# Fitting a nanobody to a charged, helical site on a phage tail assembly protein

The chemical problem at this site is that hydrophobic and charged side chains sit next to each other. The target, a phage tail assembly protein from Methylobacterium tardum, offers nonpolar helix surfaces bordered by arginines and acidic residues. A binder has to cover the greasy parts without stripping water from charges it cannot pair. Every structure and binding outcome here is computed, and none is measured.

Target sequence: MSGGVEITLDHPIESDGVTHNVITVRPPTAEDFRRARRGNFTRYARGMALAAIVTGCSRDVLRKMEEADAAKVDDFLLRHSA

Starting nanobody: QVQLQESGGGLVQAGGSLRLSCAASGSTFSIVSMGWYRQAPGKQRELVAVISDGGTNYADSVKGRFTISRDNAKNTVYLQMDSLRPEDTAVYYCNAEVFLIRIIPYWGQGTQVTVSS

Folding the sequences together gives this model.
Amino acid sequence: MSGGVEITLDHPIESDGVTHNVITVRPPTAEDFRRARRGNFTRYARGMALAAIVTGCSRDVLRKMEEADAAKVDDFLLRHSA
Amino acid sequence: QVQLQESGGGLVQAGGSLRLSCAASGSTFSIVSMGWYRQAPGKQRELVAVISDGGTNYADSVKGRFTISRDNAKNTVYLQMDSLRPEDTAVYYCNAEVFLIRIIPYWGQGTQVTVSS
Repeated sequence: MSGGVEITLDHPIESDGVTHNVITVRPPTAEDFRRARRGNFTRYARGMALAAIVTGCSRDVLRKMEEADAAKVDDFLLRHSA
Repeated sequence: QVQLQESGGGLVQAGGSLRLSCAASGSTFSIVSMGWYRQAPGKQRELVAVISDGGTNYADSVKGRFTISRDNAKNTVYLQMDSLRPEDTAVYYCNAEVFLIRIIPYWGQGTQVTVSS
């Protein structure tokens, strides 16, 4: 993925028997924003959908992420979204 | 980086009205809520009104007198303040929240509202 980064989690996440130590995140595209809107009627649902799209993570993984790790991912998205 | 520009504050007599505006810019991510807080001298900042996809919520002290609304096309929130009282005197701060993995709050610089008796 062009422009993407691997973010190592300080606090690995277990979901469905899988341990996640690293999250790959990439800058969102216009298509990603369109996908996030389909079937998601609230802004919260669209935000979560977008995060899932650009990380490839399930909602379970995203919801379990410790604050400090989530901040790394959010900081990347904020810096690489115009 | 969301930037918030407040306007509409000023001096008004008790019983009067003001309309505050706050325009958000610079965000490509959805702003999940916008709202107004206020801080009078020597007091803690307190919620006045908030609007999100889930609806609106008001502080008890302003219910029936203040109305929050949002223009999604302009990413702008408004606070219509009617039946103003001297105790409404405060700096009013615009707030916007972006949700990615966590809630990320942004604040305006504030606008003074002064209500004279």

Numbering runs sequentially along each chain rather than following an antibody scheme. Each design is compared with the reference, meaning the best design up to that point, initially the starting nanobody.

## CDR3 and its neighboring loops

Here S30E and I31E in CDR1 are examined together with L100Y in CDR3. Predicted binding is diminished. In the reference, binder Ser30 rests against target Arg43, which Ile31 just grazes, while binder Leu100 lies on target Asp74 and Leu78. Glutamates near an arginine sound attractive, but the mutant cannot be placed reliably, and no single mutation can be blamed.

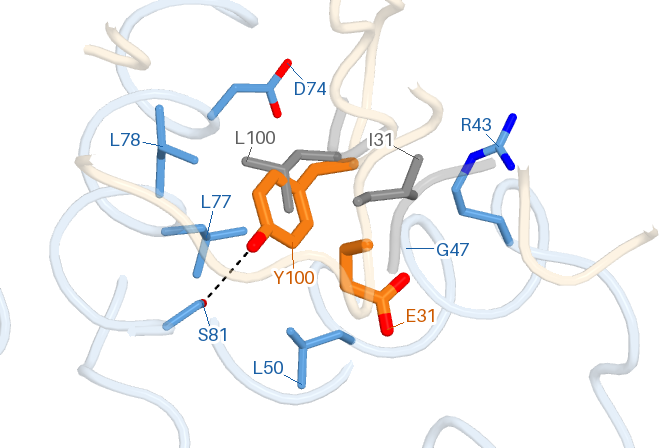
L100Y and I31E near target Arg43, Asp74 and Leu78, with old side chains gray, new ones orange and target residues blue. Each close-up shows one of several predicted models, with close polar atoms joined by dashes; the text goes by what most predictions agree on, which may be fewer bonds.

Modelled binding with E97G and I101F, both in CDR3, worsens. Binder Glu97 has no consistent partner, whereas Ile101 fits against target Leu62, Ala70 and Val73 and makes a backbone hydrogen bond to Asp74. A phenyl ring may be too bulky there, although the new complex is uncertain and the glycine could also loosen the loop.

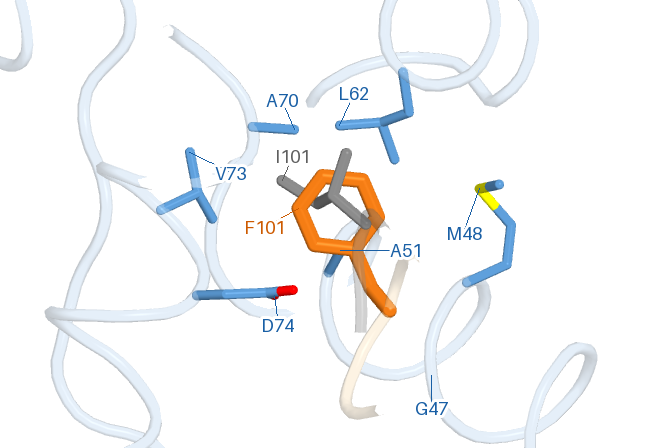
I101F beside target Leu62, Ala70, Val73 and Asp74.

D53Y, F99L and R102L, when placed in the reference, shift predicted binding unfavorably. Binder Asp53 in CDR2 normally forms a salt bridge with target Arg43, and binder Arg102 pairs with target Glu67 and Asp74. Binder Phe99 covers target Tyr44, Gly47 and Met48. Removing the charge pairs is a plausible cause, but there is no dependable mutant structure to confirm it.

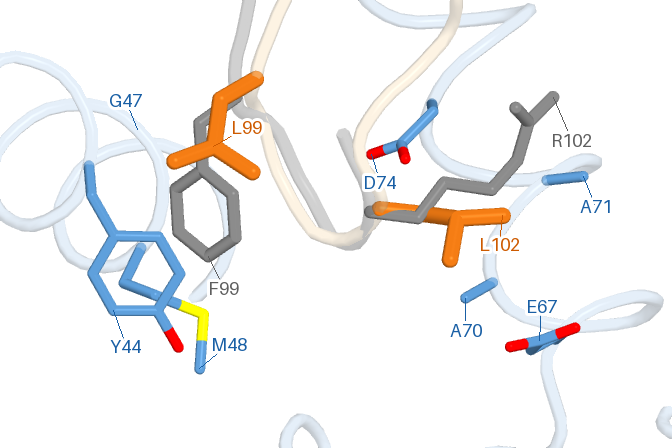
R102L and F99L with target Tyr44, Met48, Glu67 and Asp74.

For this binder, L100V is predicted to hinder binding. Valine is still hydrophobic but has one carbon fewer than the leucine that meets target Asp74 and Leu78. No convincing bound arrangement emerges, so inadequate reach is only an inference.

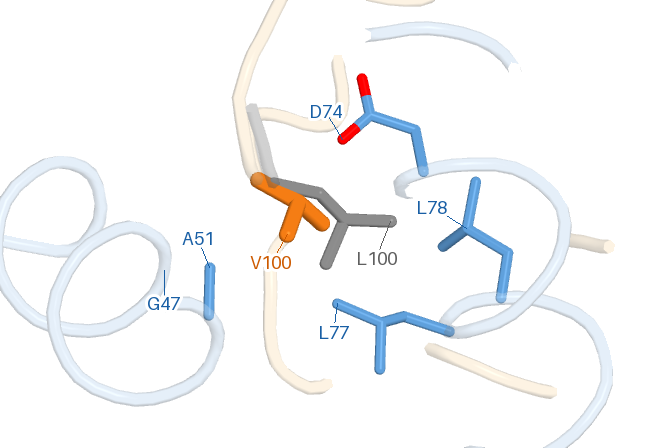
L100V near target Asp74, Leu77 and Leu78.

The F29G and F99R variant is expected to engage the target less strongly than the reference does. Binder Phe29 in CDR1 sits among target Pro28, Phe33, Leu50, Leu77, Leu78 and Ser81, a largely nonpolar patch that glycine cannot cover. Arginine at binder position 99 also brings charge to where a ring meets target Tyr44 and Met48. Either could matter, and the mutant's placement is unresolved.

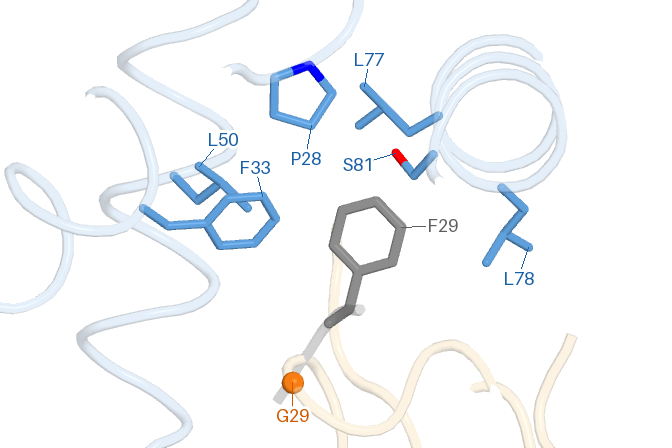
F29G, with the variant laid onto the earlier design's pose, among target Pro28, Phe33, Leu50 and Leu77.

## CDR1 and CDR3 on the nonpolar helix surfaces

Honestly, the S30L mutant looks like an improvement in the prediction. Where serine leans on target Arg43, leucine lightly brushes target Gly47, Leu50 and Leu78. Neighboring binder Phe29 leaves target Pro28, Leu50 and Leu77 for Ala36 and Arg37, and binder Gln1 gains a hydrogen bond to target Leu78, backbone to backbone. The benefit may come more from this rearrangement than from the leucine's own packing. S30L joins the reference.

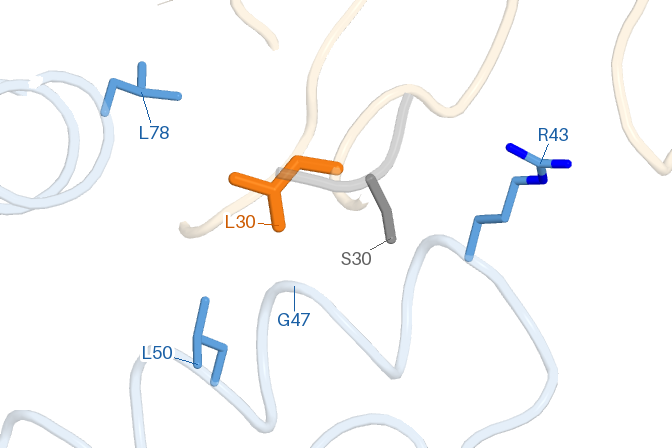
S30L with target Arg43, Gly47, Leu50 and Leu78.

Here L100G is examined, and it greatly diminishes computed binding. Binder Leu100 now lies across target Gly47, Asp74, Leu77 and Leu78. Glycine removes that side chain and frees the backbone, presumably leaving both a gap and a floppier CDR3. The design has no trustworthy docked position.

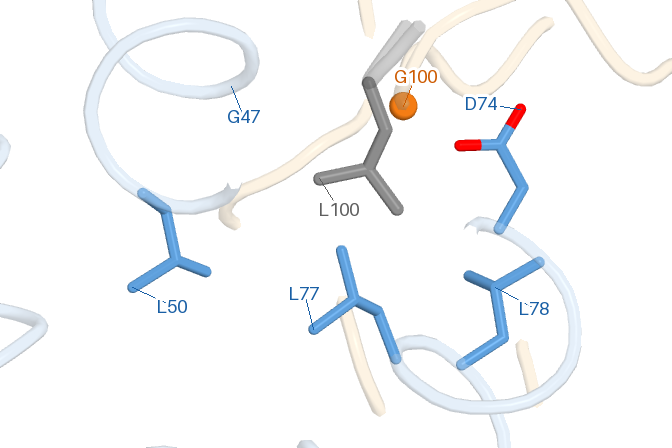
L100G facing target Gly47, Asp74, Leu77 and Leu78.

Predicted binding with F29Y, F99Y and I101R worsens sharply. In the reference, binder Phe29 contacts target Phe33, Ala36, Arg37 and Arg46, and binder Phe99 contacts target Tyr44. Binder Ile101 nestles against target Leu62, Ala70, Val73 and Asp74. Forcing arginine into that mostly nonpolar spot is the obvious suspect, but the geometry is unsettled and the added hydroxyls cannot be cleared.

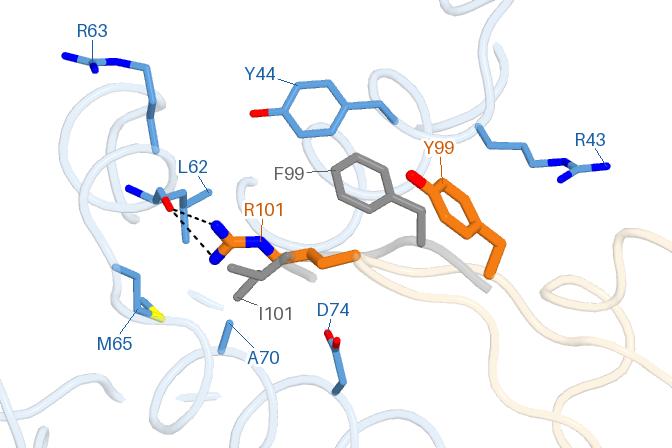
I101R and F99Y near target Tyr44, Leu62, Ala70 and Asp74.

## Around target Arg43 and Tyr44

Placed in the reference, V32I and D53N move modelled binding in an unfavorable direction. Isoleucine in CDR1 touches target Arg43 and Tyr44 just as valine does. Asparagine, however, loses aspartate's salt bridge and only skims Arg43. The missing charge is the likelier explanation, though neither mutation is tested alone.

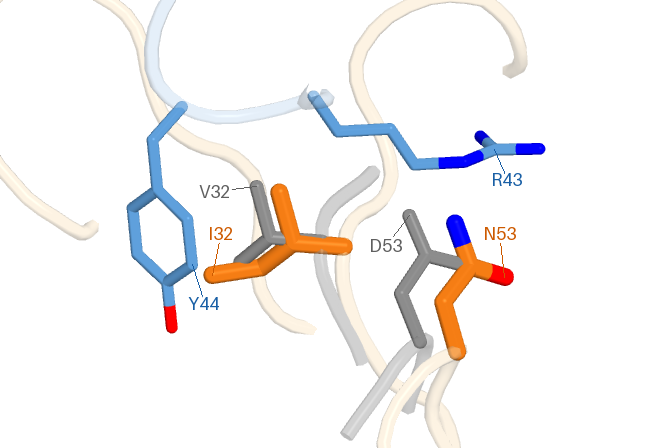
V32I and D53N beside target Arg43 and Tyr44.

For this binder, I103R in CDR3 is predicted to help binding. The isoleucine has no steady partner, and the arginine only grazes target Tyr44, while binder Ile101 picks up target Ala51. A charged side chain may suit a position that the target leaves mostly uncovered, but the contacts do not really explain the gain. I103R is carried forward.

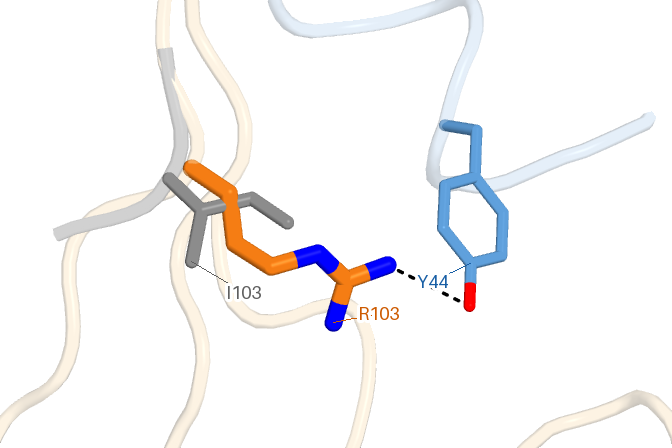
I103R next to target Tyr44.

The G54D and L100I variant is computed to engage the target more strongly than the reference does. Binder position 54 in CDR2 makes no lasting contact as either residue, and Ile100 keeps leucine's target partners Gly47, Asp74, Leu77 and Leu78. Elsewhere, binder Asp53 gains a hydrogen bond to the backbone of target Arg43, while binder Ile101 loses packing against target Ala51 and Asp74. A subtle reseating of the loops may be responsible, but credit cannot be divided. Both mutations are kept.

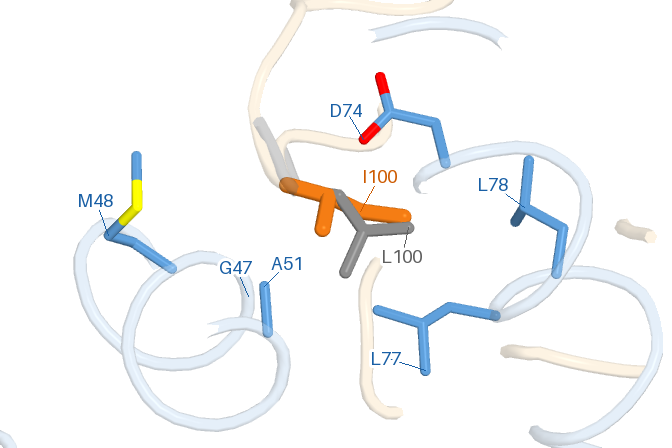
L100I among target Gly47, Asp74, Leu77 and Leu78.

## CDR1 beside the target's C-terminus

Honestly, the G26W mutant looks like a step backward in the model. Glycine sits just within reach of target Ser81 and Ala82, whereas tryptophan lies against target Leu78, as does binder Tyr106. Binder Gln1 and Ser27 lose their hydrogen bonds to the Leu78 backbone, and binder Asp53 loses its bond to the backbone of target Arg43. The added packing apparently fails to repay those losses.

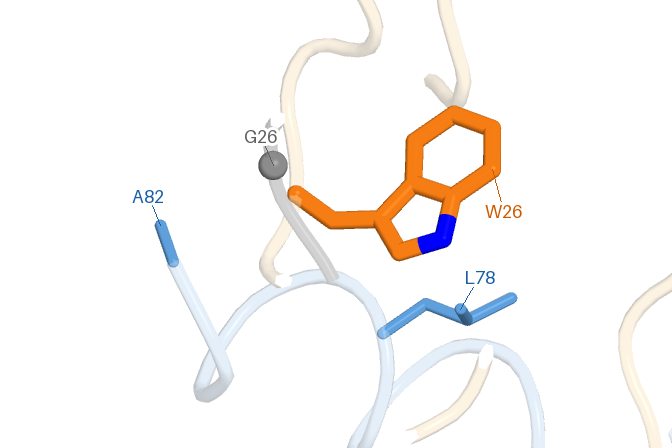
G26W with target Leu78 and Ala82.

Here G26D is examined, and expected binding is diminished. Aspartate makes only glancing contact with target Ala82, and the same hydrogen bonds disappear. Since such different side chains cause the same losses, binder position 26 probably benefits from glycine's small size or backbone freedom.

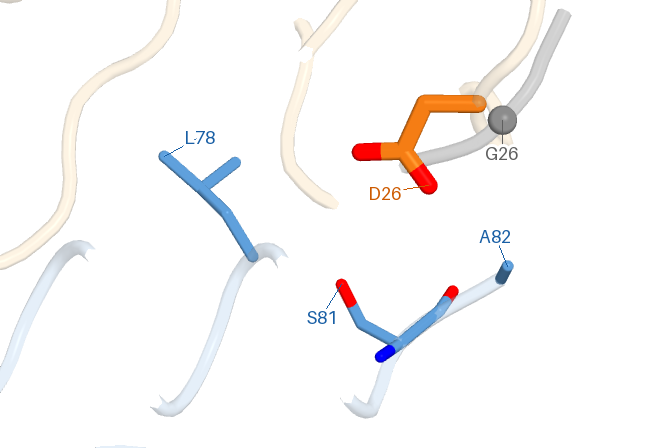
G26D near target Leu78, Ser81 and Ala82.

## The nonpolar center and its polar rim

Computed binding with F29D and I100E worsens greatly. Binder Phe29 normally rests on target Phe33, Ala36, Arg37 and Arg46, and binder Ile100 on target Gly47, Asp74, Leu77 and Leu78. Carboxylates are costly to bury, and the glutamate could also repel Asp74. That is chemical reasoning only, because the model finds no reliable complex.

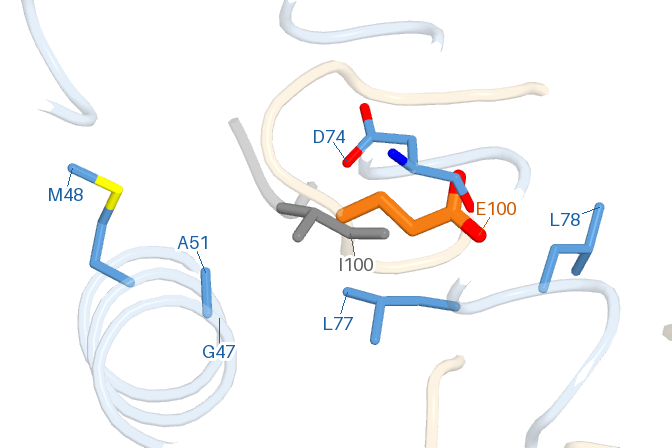
I100E facing target Asp74, Leu77 and Leu78.

F29V and R102K, when introduced into the reference, shift predicted binding unfavorably. Of phenylalanine's target partners, valine retains only Phe33. Lysine keeps the backbone hydrogen bond to target Asp74 but trades arginine's salt bridges with Asp74 and Asp75 for pairing with Glu67. Binder Asp53 and Asn72 also lose hydrogen bonds to target Arg43. Reduced packing and rearranged charges could both contribute.

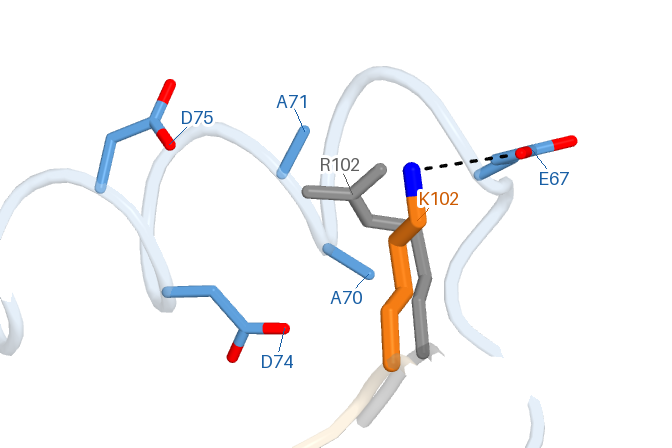
R102K beside target Glu67, Asp74 and Asp75.

For this binder, S27A, F99L and I104M together help predicted binding. Binder Ser27 hydrogen-bonds to the backbone of target Leu78, whereas alanine settles against target Ser81 and bonds to it backbone to backbone. Binder Leu99 keeps phenylalanine's contact with target Tyr44, and binder Met104 adds target Leu78 to isoleucine's contact with Asp74. Binder Asp54 now also touches and hydrogen-bonds to Tyr44. The gain may be spread over these changes, and all three mutations enter the reference. F99L is tolerated here, which suggests that its companions D53Y and R102L weigh more in the earlier loss.

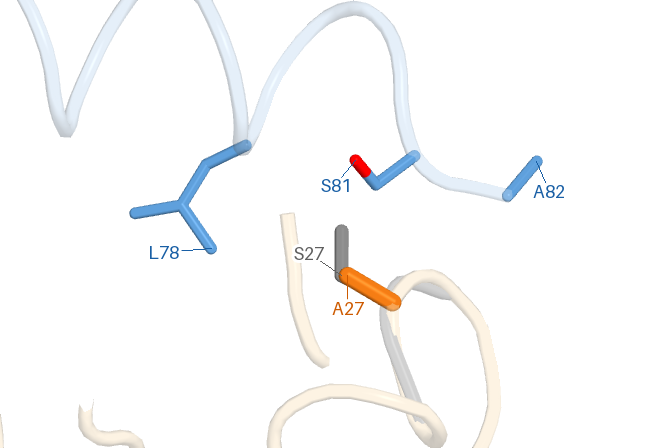
S27A with target Leu78, Ser81 and Ala82.

The V32T and D53E variant is predicted to engage the target far less strongly than the reference does. Threonine keeps valine's contact with target Arg43 but loses Tyr44. Glutamate abandons aspartate's grip on Arg43 and pairs with target Arg37 and Arg46 instead. Binder Phe29 loses target Ala36 and Arg37, and binder Ser52 loses its hydrogen bond to target Tyr44. The longer acid may pull the loops out of register, although the more polar threonine could share the blame.

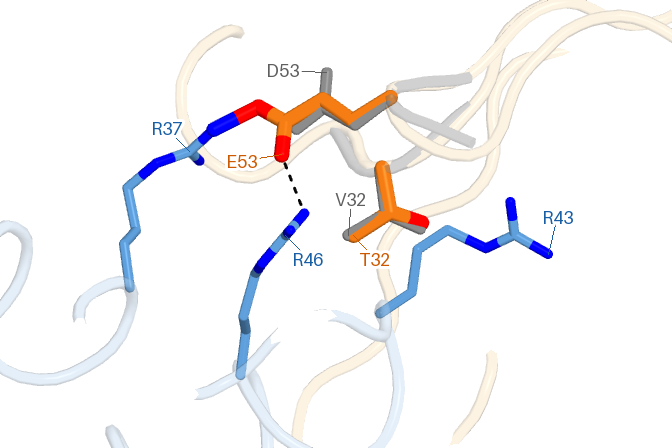
D53E and V32T, with the old binder laid onto the new pose, near target Arg37, Arg43 and Arg46.

## The whole interface

The best design overall carries S27A, S30L, G54D, F99L, L100I, I103R and I104M. It is predicted to bind far better than the starting nanobody, and its interface is modelled with confidence.

Final sequence: QVQLQESGGGLVQAGGSLRLSCAASGATFLIVSMGWYRQAPGKQRELVAVISDDGTNYADSVKGRFTISRDNAKNTVYLQMDSLRPEDTAVYYCNAEVLIIRRMPYWGQGTQVTVSS

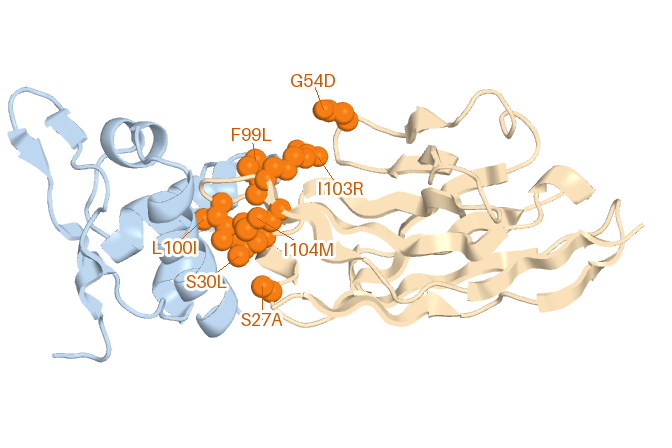
The whole final complex, with the target pale blue, the binder pale orange and side chains that differ from the start as orange spheres.

The predictions favor a hydrophobic center with closely matched side chains. Binder position 100 suits leucine or isoleucine against target Leu77 and Leu78, and shrinking it to valine or glycine is costly. Binder Ile101 against target Leu62, Ala70 and Val73, and binder Phe29 against the target's Phe33 patch, also look worth keeping, though that evidence comes from combined mutations. Binder position 99 accepts phenylalanine or leucine on target Tyr44, with binder Val32 and Met104 supplying further nonpolar cover.

Around that center, the models favor complementary charges with suitable reach: binder Asp53 for target Arg43, and binder Arg102 for target Asp74 and Asp75. Hydrogen bonds complete the rim, from binder Ser52 and Asp54 to target Tyr44, from binder Asn72 to target Arg43, and from the CDR3 backbone to target Asp74. Near the target's C-terminus, the predictions favor small residues, binder Gly26 and Ala27, where the backbones meet. They argue against placing charges at the hydrophobic anchors, replacing Gly26, or assuming that a conservative swap preserves a salt bridge.